# Editing a minibinder against a copper chaperone

The target is a copper chaperone from Gammaproteobacteria.

Target sequence: MEFRIRLASATPDVAAINDVLQSVDATAFVDIDPVDHSLRVTAWLEGADITSLLTNSGYSVREIKQLPSICCGGCGG

Starting binder sequence: SNELFEAMLEEMFERYRKKFEKIVEEVGKKDPEMKKEFEKHFERIYEAARRGTLSPRRAEKAMSALIKKAAAFVAAN

Co-folded model of the target and the binder:
């Protein structure tokens, strides 16, 4: 599953967020979009779990959206 | 140089890909849609590592954990 997450902070500690996610789901990882500073999370977690983990780490979650797996429906590749 | 980095990544990913392919083949025998989800997750790790947004150390941890999760899925099903 893949999620896009917008935080109130413009400069989240991505390494710390990675550690928090991996404590619950060892396969999880996050990276950050350098343009809009959104987080992309790949994990075997539900969005509510991710929101709770981020909130408990001190981040305000502005938005969380599960990205659809629609590549097969029209991406051509 | 970029060529040395790519060669290092390819060698690392080739080792994990061999293990991953063996176990995900077994996943597919039990649940073909689950196999697709594991394959998507593996590719996301690889792409993040190639972009440089996921360190090779974290990518290695994520791949190891994904292989273990796939093995646990096979054992449970």
């Amino acid at each position: 599953m893949e999620f896009r997450i917008r935080l109130a902070s413009a400069t989240p500690d991505v390494a710390a967020i990675n550690d928090v996610l991996q404590s619950v789901d060892a396969t999880a990882f996050v990276d950050i979009d350098p343009v809009d500073h959104s987080l992309r999370v790949t994990a075997w977690l539900e969005g509510a779990d991710i929101t709770s983990l981020l909130t408990n780490s001190g981040y305000s979650v502005r938005e969380i959206k599960q990205l659809p797996s629609i590549c097969c429906g029209g991406c051509g590749g | 140089s970029n060529e040395l980095f790519e060669a290092m990544l390819e060698e690392m990913f080739e080792r994990y890909r061999k293990k991953f392919e063996k176990i995900v083949e077994e996943v597919g025998k039990k649940d073909p849609e689950m196999k697709k989800e594991f394959e998507k997750h593996f590719e996301r790790i690889y792409e993040a590592a190639r972009r440089g947004t996921l360190s090779p150390r974290r990518a290695e941890k994520a791949m190891s954990a994904l292989i273990k999760k796939a093995a646990a899925f096979v054992a449970a099903n």

All structures and binding outcomes here are computed predictions, not measurements.

## Round 1: Glu37Phe/Arg51Asn

In the binder's second helix, Glu37 hydrogen-bonds to the backbone of target Met1 and rests against target Trp44, while Arg51 forms a salt bridge with target Asp31. If the Glu37Phe/Arg51Asn variant were made, would it lose grip on the target?

Yes, its predicted grip loosens, and the starting design remains the current lead. The variant cannot be placed reliably on the target, so its contacts are unknown. Losing the polar interactions may matter, but neither edit can be singled out.

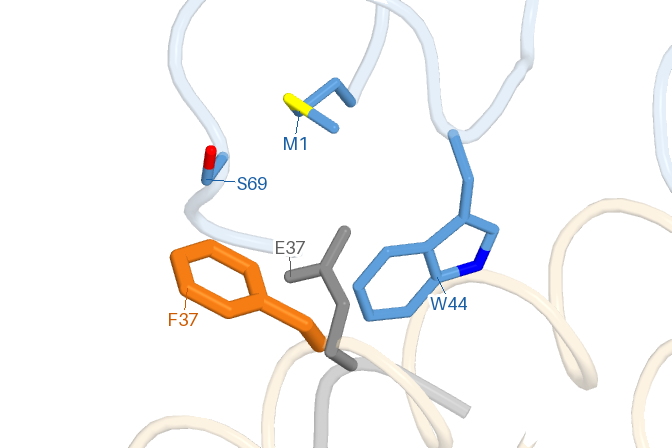
Glu37Phe, with the old side chain in gray, the new one in orange, and target Met1, Trp44 and Ser69 in blue. In every panel, a dashed line is a polar contact in that particular model; the text counts only contacts that most of the models share.

## Round 2: Lys40Asp/Ala48Arg

Along the same helix, binder Lys40 grazes target Ser69, and binder Ala48 lies against target Phe29. Is binding enhanced by Lys40Asp/Ala48Arg?

Yes, predicted binding is enhanced, and both edits carry forward. Asp40 touches target Ile70. Arg48 forms salt bridges with target Glu2 and Asp31, while binder Arg51 gives up its own bridge to Asp31. Reaching both acids plausibly outweighs sitting beside the positive charge of target Arg40, though Asp40 may also contribute.

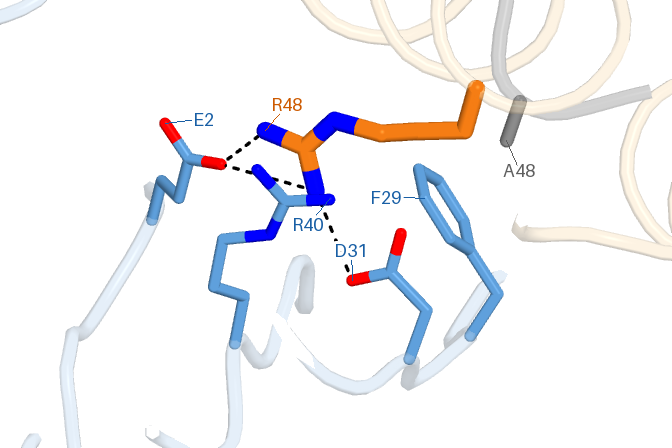
Ala48Arg with target Glu2, Phe29, Asp31 and Arg40.

## Round 3: Ile45Ala

Binder Ile45, also in the second helix, leans on target Phe29. Does the Ile45Ala variant retain less affinity than the current lead?

No, it is predicted to hold more, and it becomes the current lead. Alanine still touches Phe29, and binder Ala62 now does too. Binder Glu37 regains its hydrogen bond to target Met1, and binder His41 its contact with target Ala43. The smaller side chain may let the helices settle more snugly around the aromatic ring.

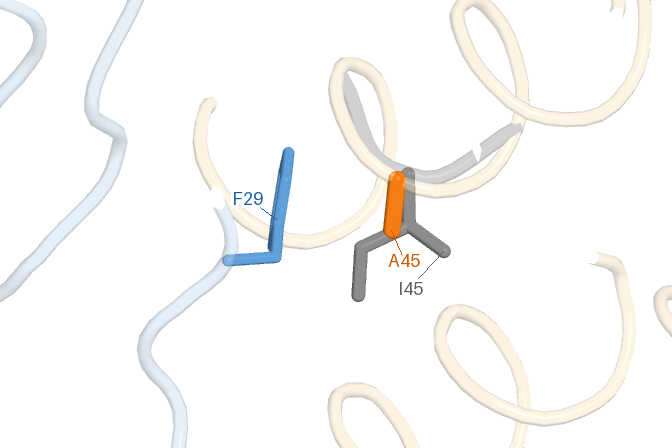
Ile45Ala with target Phe29.

## Round 4: Ile23Val/Asp31Ser

Binder Ile23, in the first helix, and binder Asp31, in the following loop, make no lasting contact with the target. Would an Ile23Val/Asp31Ser variant lose grip?

No, its modelled grip stays about the same, and the edits are dropped. Neither new residue engages the target, which probably explains why. Binder Arg44 loses a hydrogen bond to the backbone of target Pro68 at no apparent cost.

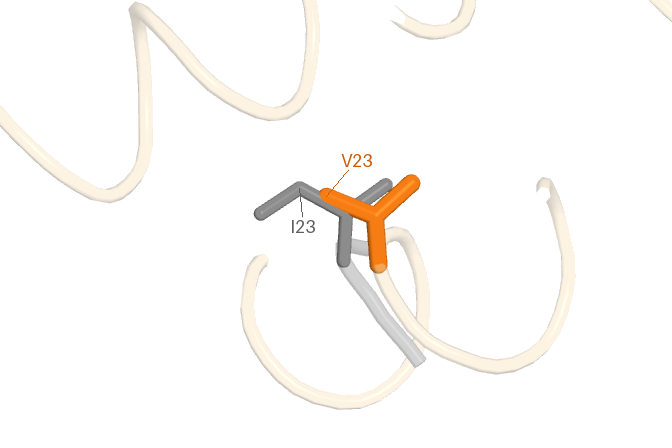
Ile23Val, with no target residue near enough to draw.

## Round 5: Lys29Arg

Lys29, late in the binder's first helix, has no regular partner on the target. Is binding enhanced by Lys29Arg?

No, computed binding is essentially unaltered, and the current lead stands. Arginine keeps the positive charge and likewise finds no partner, so the target probably sees little difference.

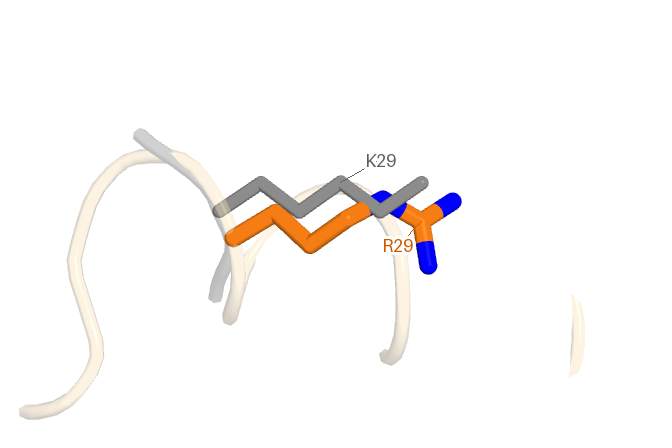
Lys29Arg, with no target residue in range.

## Round 6: Glu14Arg/Pro56Ile

Glu14 in the binder's first helix and Pro56 at the start of its third both lie outside the contact surface. Does Glu14Arg/Pro56Ile retain less affinity than the current lead?

No, it retains about the same predicted affinity and is set aside. Reversing a charge and replacing a proline are substantial changes, but both new residues stay off the interface, which may be why they are tolerated.

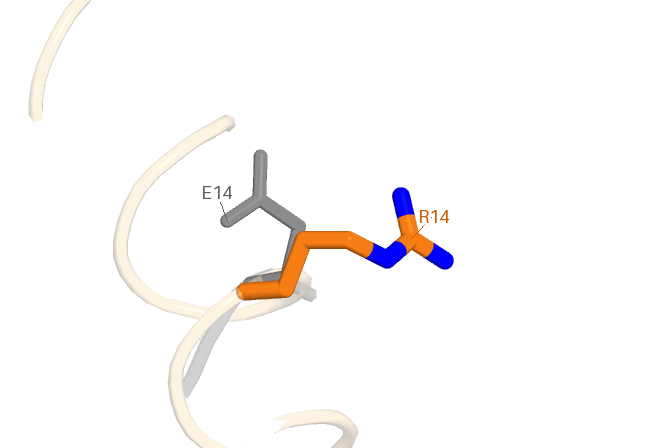
Glu14Arg, with no target residue close enough to show.

## Round 7: Thr53Glu/Arg58Gln

Binder Thr53, in the loop before the third helix, hydrogen-bonds to target Asp31 and touches target Pro34. Within that helix, Arg58 lies against target Asn18 and forms a salt bridge with target Asp19. Would Thr53Glu/Arg58Gln lose grip?

Yes, its predicted grip loosens sharply, and the current lead stays. Glu53 pairs with target Arg40 but brings a negative charge beside Asp31. Gln58 loses the bridge and only brushes Asn18. Both edits seem poorly matched to these acidic sites, though their shares cannot be separated.

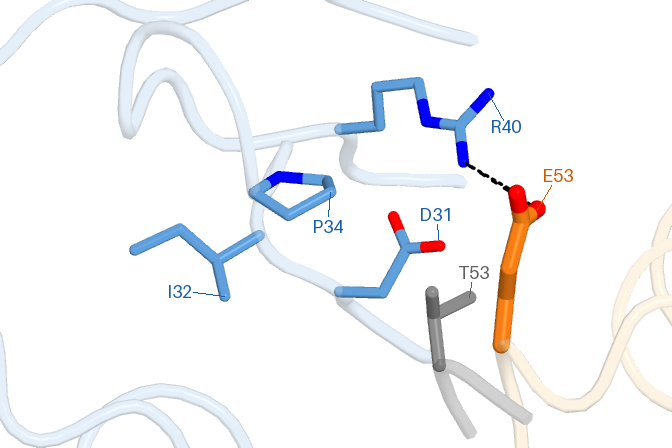
Thr53Glu with target Asp31, Ile32, Pro34 and Arg40.

## Round 8: Met34His/Asp40Arg

In the binder's second helix, Met34 touches target Trp44 and Asp40 touches target Ile70. Is binding enhanced by Met34His/Asp40Arg?

No, it is predicted to be essentially unaltered, so neither edit is kept. His34 still meets Trp44. The binder's new Arg40 hydrogen-bonds to the backbone of target Ser69, while binder Arg44 lets go of target Pro68 and Ile70. Position 40 appears to accept either charge, hinting that Arg48 matters more in round 2.

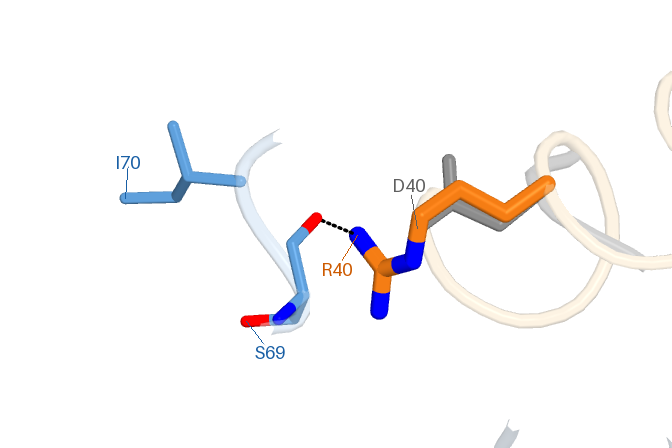
Asp40Arg with target Ser69 and Ile70.

## Round 9: Lys36Ala/Lys69Phe

Lys36 in the binder's second helix skims target Ser69, and Lys69 in its third rests on target Thr27 and Trp44. Does Lys36Ala/Lys69Phe retain less affinity than the current lead?

No, its computed affinity is about the same, and the current lead is unchanged. Ala36 has no stable contact, while Phe69 keeps the lysine's partners. The ring may simply stand in for the hydrocarbon part of lysine.

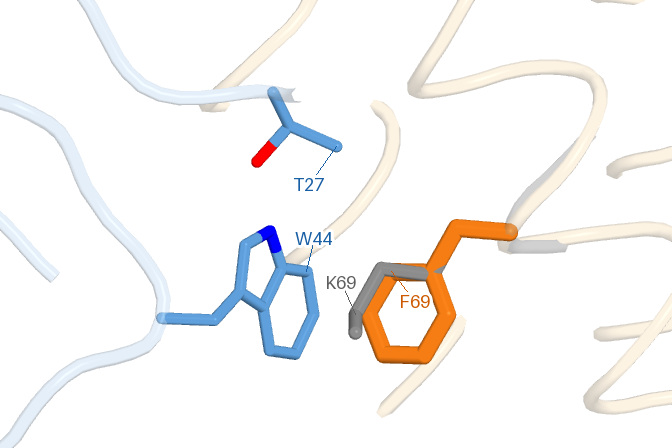
Lys69Phe with target Thr27 and Trp44.

## Round 10: Arg48Thr/Arg58Asp

Binder Arg48 pairs with target Glu2 and Asp31, and binder Arg58 with target Asp19. If Arg48Thr/Arg58Asp were made, would it lose grip?

Yes, its grip is expected to loosen, and it is discarded. Thr48 touches target Phe29 and Asp31 but cannot form salt bridges, and Asp58 disengages. Binder Arg51 recovers its bridge to Asp31 and binder Asp40 hydrogen-bonds to target Ser69, perhaps cushioning the loss of both positive charges.

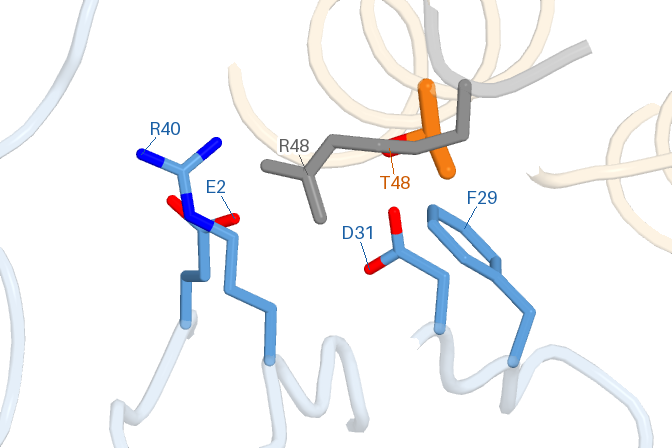
Arg48Thr with target Glu2, Phe29, Asp31 and Arg40.

## Round 11: Glu6Leu/Arg17Val

Glu6 and Arg17 sit in the binder's first helix without lasting target contacts. Is binding enhanced by Glu6Leu/Arg17Val?

Yes, modelled binding is enhanced, and this variant becomes the current lead. Neither new residue engages the target, and binder Arg44 loses its hydrogen bond to the backbone of target Pro68, so the contacts do not explain the gain. An effect on the binder's own fold is possible.

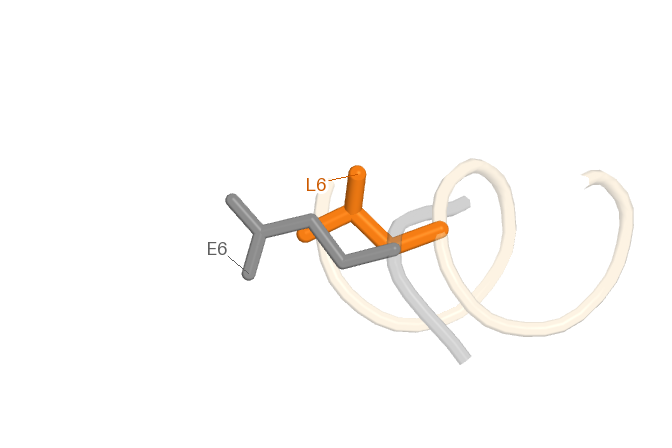
Glu6Leu, with no target residue near enough to draw.

## Round 12: Leu66Trp

Leu66, in the binder's third helix, nestles against target Thr27 and Trp44. Does Leu66Trp retain less affinity than the current lead?

Yes, it is predicted to retain far less, so leucine stays. Trp66 hardly reaches Thr27 and no longer meets Trp44, and a new hydrogen bond from binder His41 to Thr27 does not compensate. The rigid indole is probably too bulky for the space leucine fills.

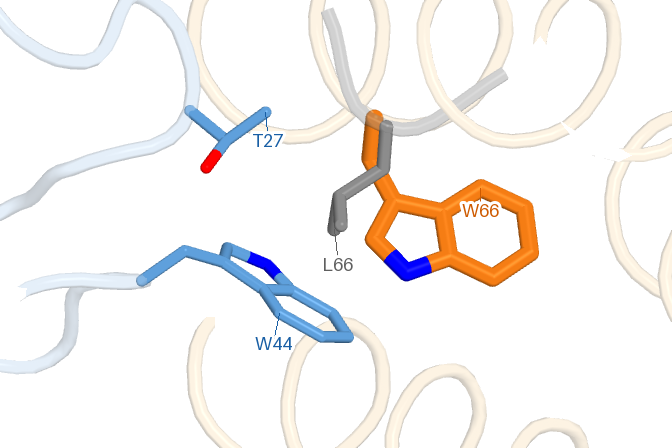
Leu66Trp with target Thr27 and Trp44.

## Round 13: Lys36Glu

In the current lead, binder Lys36 makes only glancing contact with target Cys71. Would a Lys36Glu variant lose grip?

No, its computed grip stays about the same, and the edit is not adopted. Glutamate finds no steady partner. Together with the alanine in round 9, this suggests that position 36 contributes little.

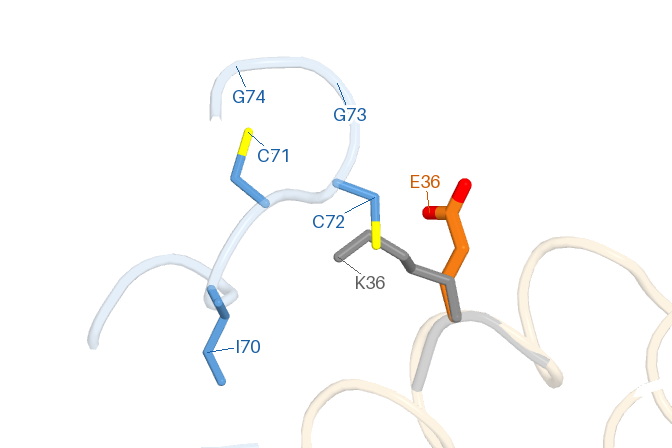
Lys36Glu with target Ile70, Cys71, Cys72, Gly73 and Gly74.

## Round 14: Glu37Met

Binder Glu37 still hydrogen-bonds to the backbone of target Met1 and lies against target Trp44. Is binding enhanced by Glu37Met?

No, predicted binding is essentially unaltered, and glutamate stays. Methionine keeps the Trp44 contact without the hydrogen bond, so that bond looks dispensable. The setback in round 1 may therefore stem from phenylalanine's shape or from Arg51Asn.

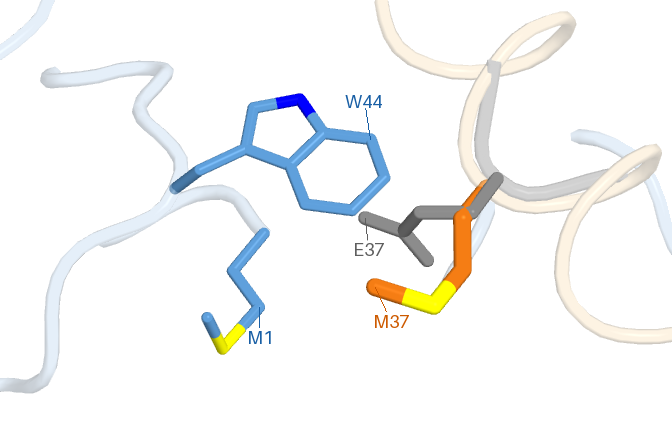
Glu37Met with target Met1 and Trp44.

## Round 15: Arg48Asn/Thr53Tyr

Binder Arg48 bridges target Glu2 and Asp31, while binder Thr53 hydrogen-bonds to that same aspartate and touches target Pro34. Does Arg48Asn/Thr53Tyr retain less affinity than the current lead?

Yes, its modelled affinity is far lower, and both edits are dropped. Asn48 touches target Phe29 and hydrogen-bonds to Asp31, but the salt bridges are gone. Tyr53 lies against Asp31 without threonine's hydrogen bond. Thinning the polar network around this acid is the likely cause.

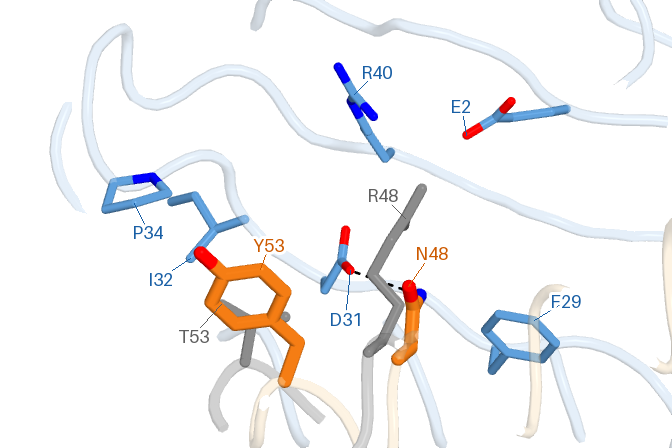
Arg48Asn/Thr53Tyr with target Glu2, Phe29, Asp31, Ile32, Pro34 and Arg40.

## Round 16: Arg48Tyr/Lys69Leu

Binder Arg48 pairs with target Glu2 and Asp31, and binder Lys69 lies across target Thr27 and Trp44. Would Arg48Tyr/Lys69Leu lose grip?

Yes, its predicted grip loosens greatly, and the current lead holds. Tyr48 rests on target Phe29 and Asp31 with no charge to offer, while Leu69 keeps Trp44 but loses Thr27. The missing salt bridges are a likely cause, although every replacement of Arg48 comes with a second edit that may share the blame.

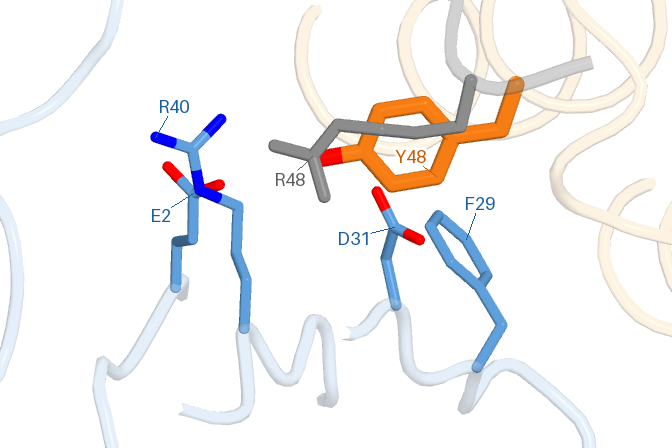
Arg48Tyr with target Glu2, Phe29, Asp31 and Arg40.

## The resulting design: Glu6Leu/Arg17Val/Lys40Asp/Ile45Ala/Ala48Arg

The best design overall comes from round 11. It is predicted to bind far better than the starting design, and its interface is modelled with confidence.

Final binder sequence: SNELFLAMLEEMFERYVKKFEKIVEEVGKKDPEMKKEFEDHFERAYERARRGTLSPRRAEKAMSALIKKAAAFVAAN

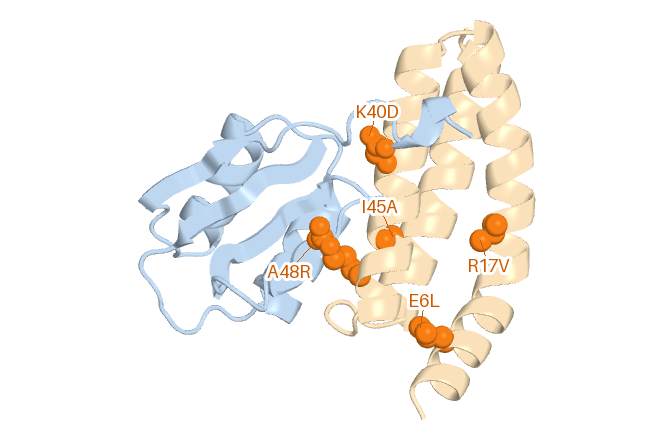
The final complex, with the target in pale blue, the binder in pale orange, and side chains that differ from the start as orange spheres.

## What this target wants from a binder

The predictions favor positive charges and hydrogen-bond donors facing the target's acids: binder Arg44 at Glu2, Arg48 at Glu2 and Asp31, Thr53 at Asp31, and Arg58 at Asp19.

They also favor a close fit around the target's aromatic residues. Target Phe29 is met by binder Ala45, Leu54 and Ala62, with alanine preferred to isoleucine at 45. Binder His41, Leu66 and Lys69 cover target Thr27 and Trp44, and binder Glu37 and Phe38 add to the Trp44 contact. Methionine at 37 and phenylalanine at 69 appear acceptable. Edits away from the interface are mostly neutral, apart from the unexplained gain with Glu6Leu/Arg17Val.

The clearest thing to avoid is tryptophan at binder position 66. On the evidence of paired edits, the predictions also disfavor giving up the arginines at 48 and 58, or putting an acidic or bulky side chain at 53.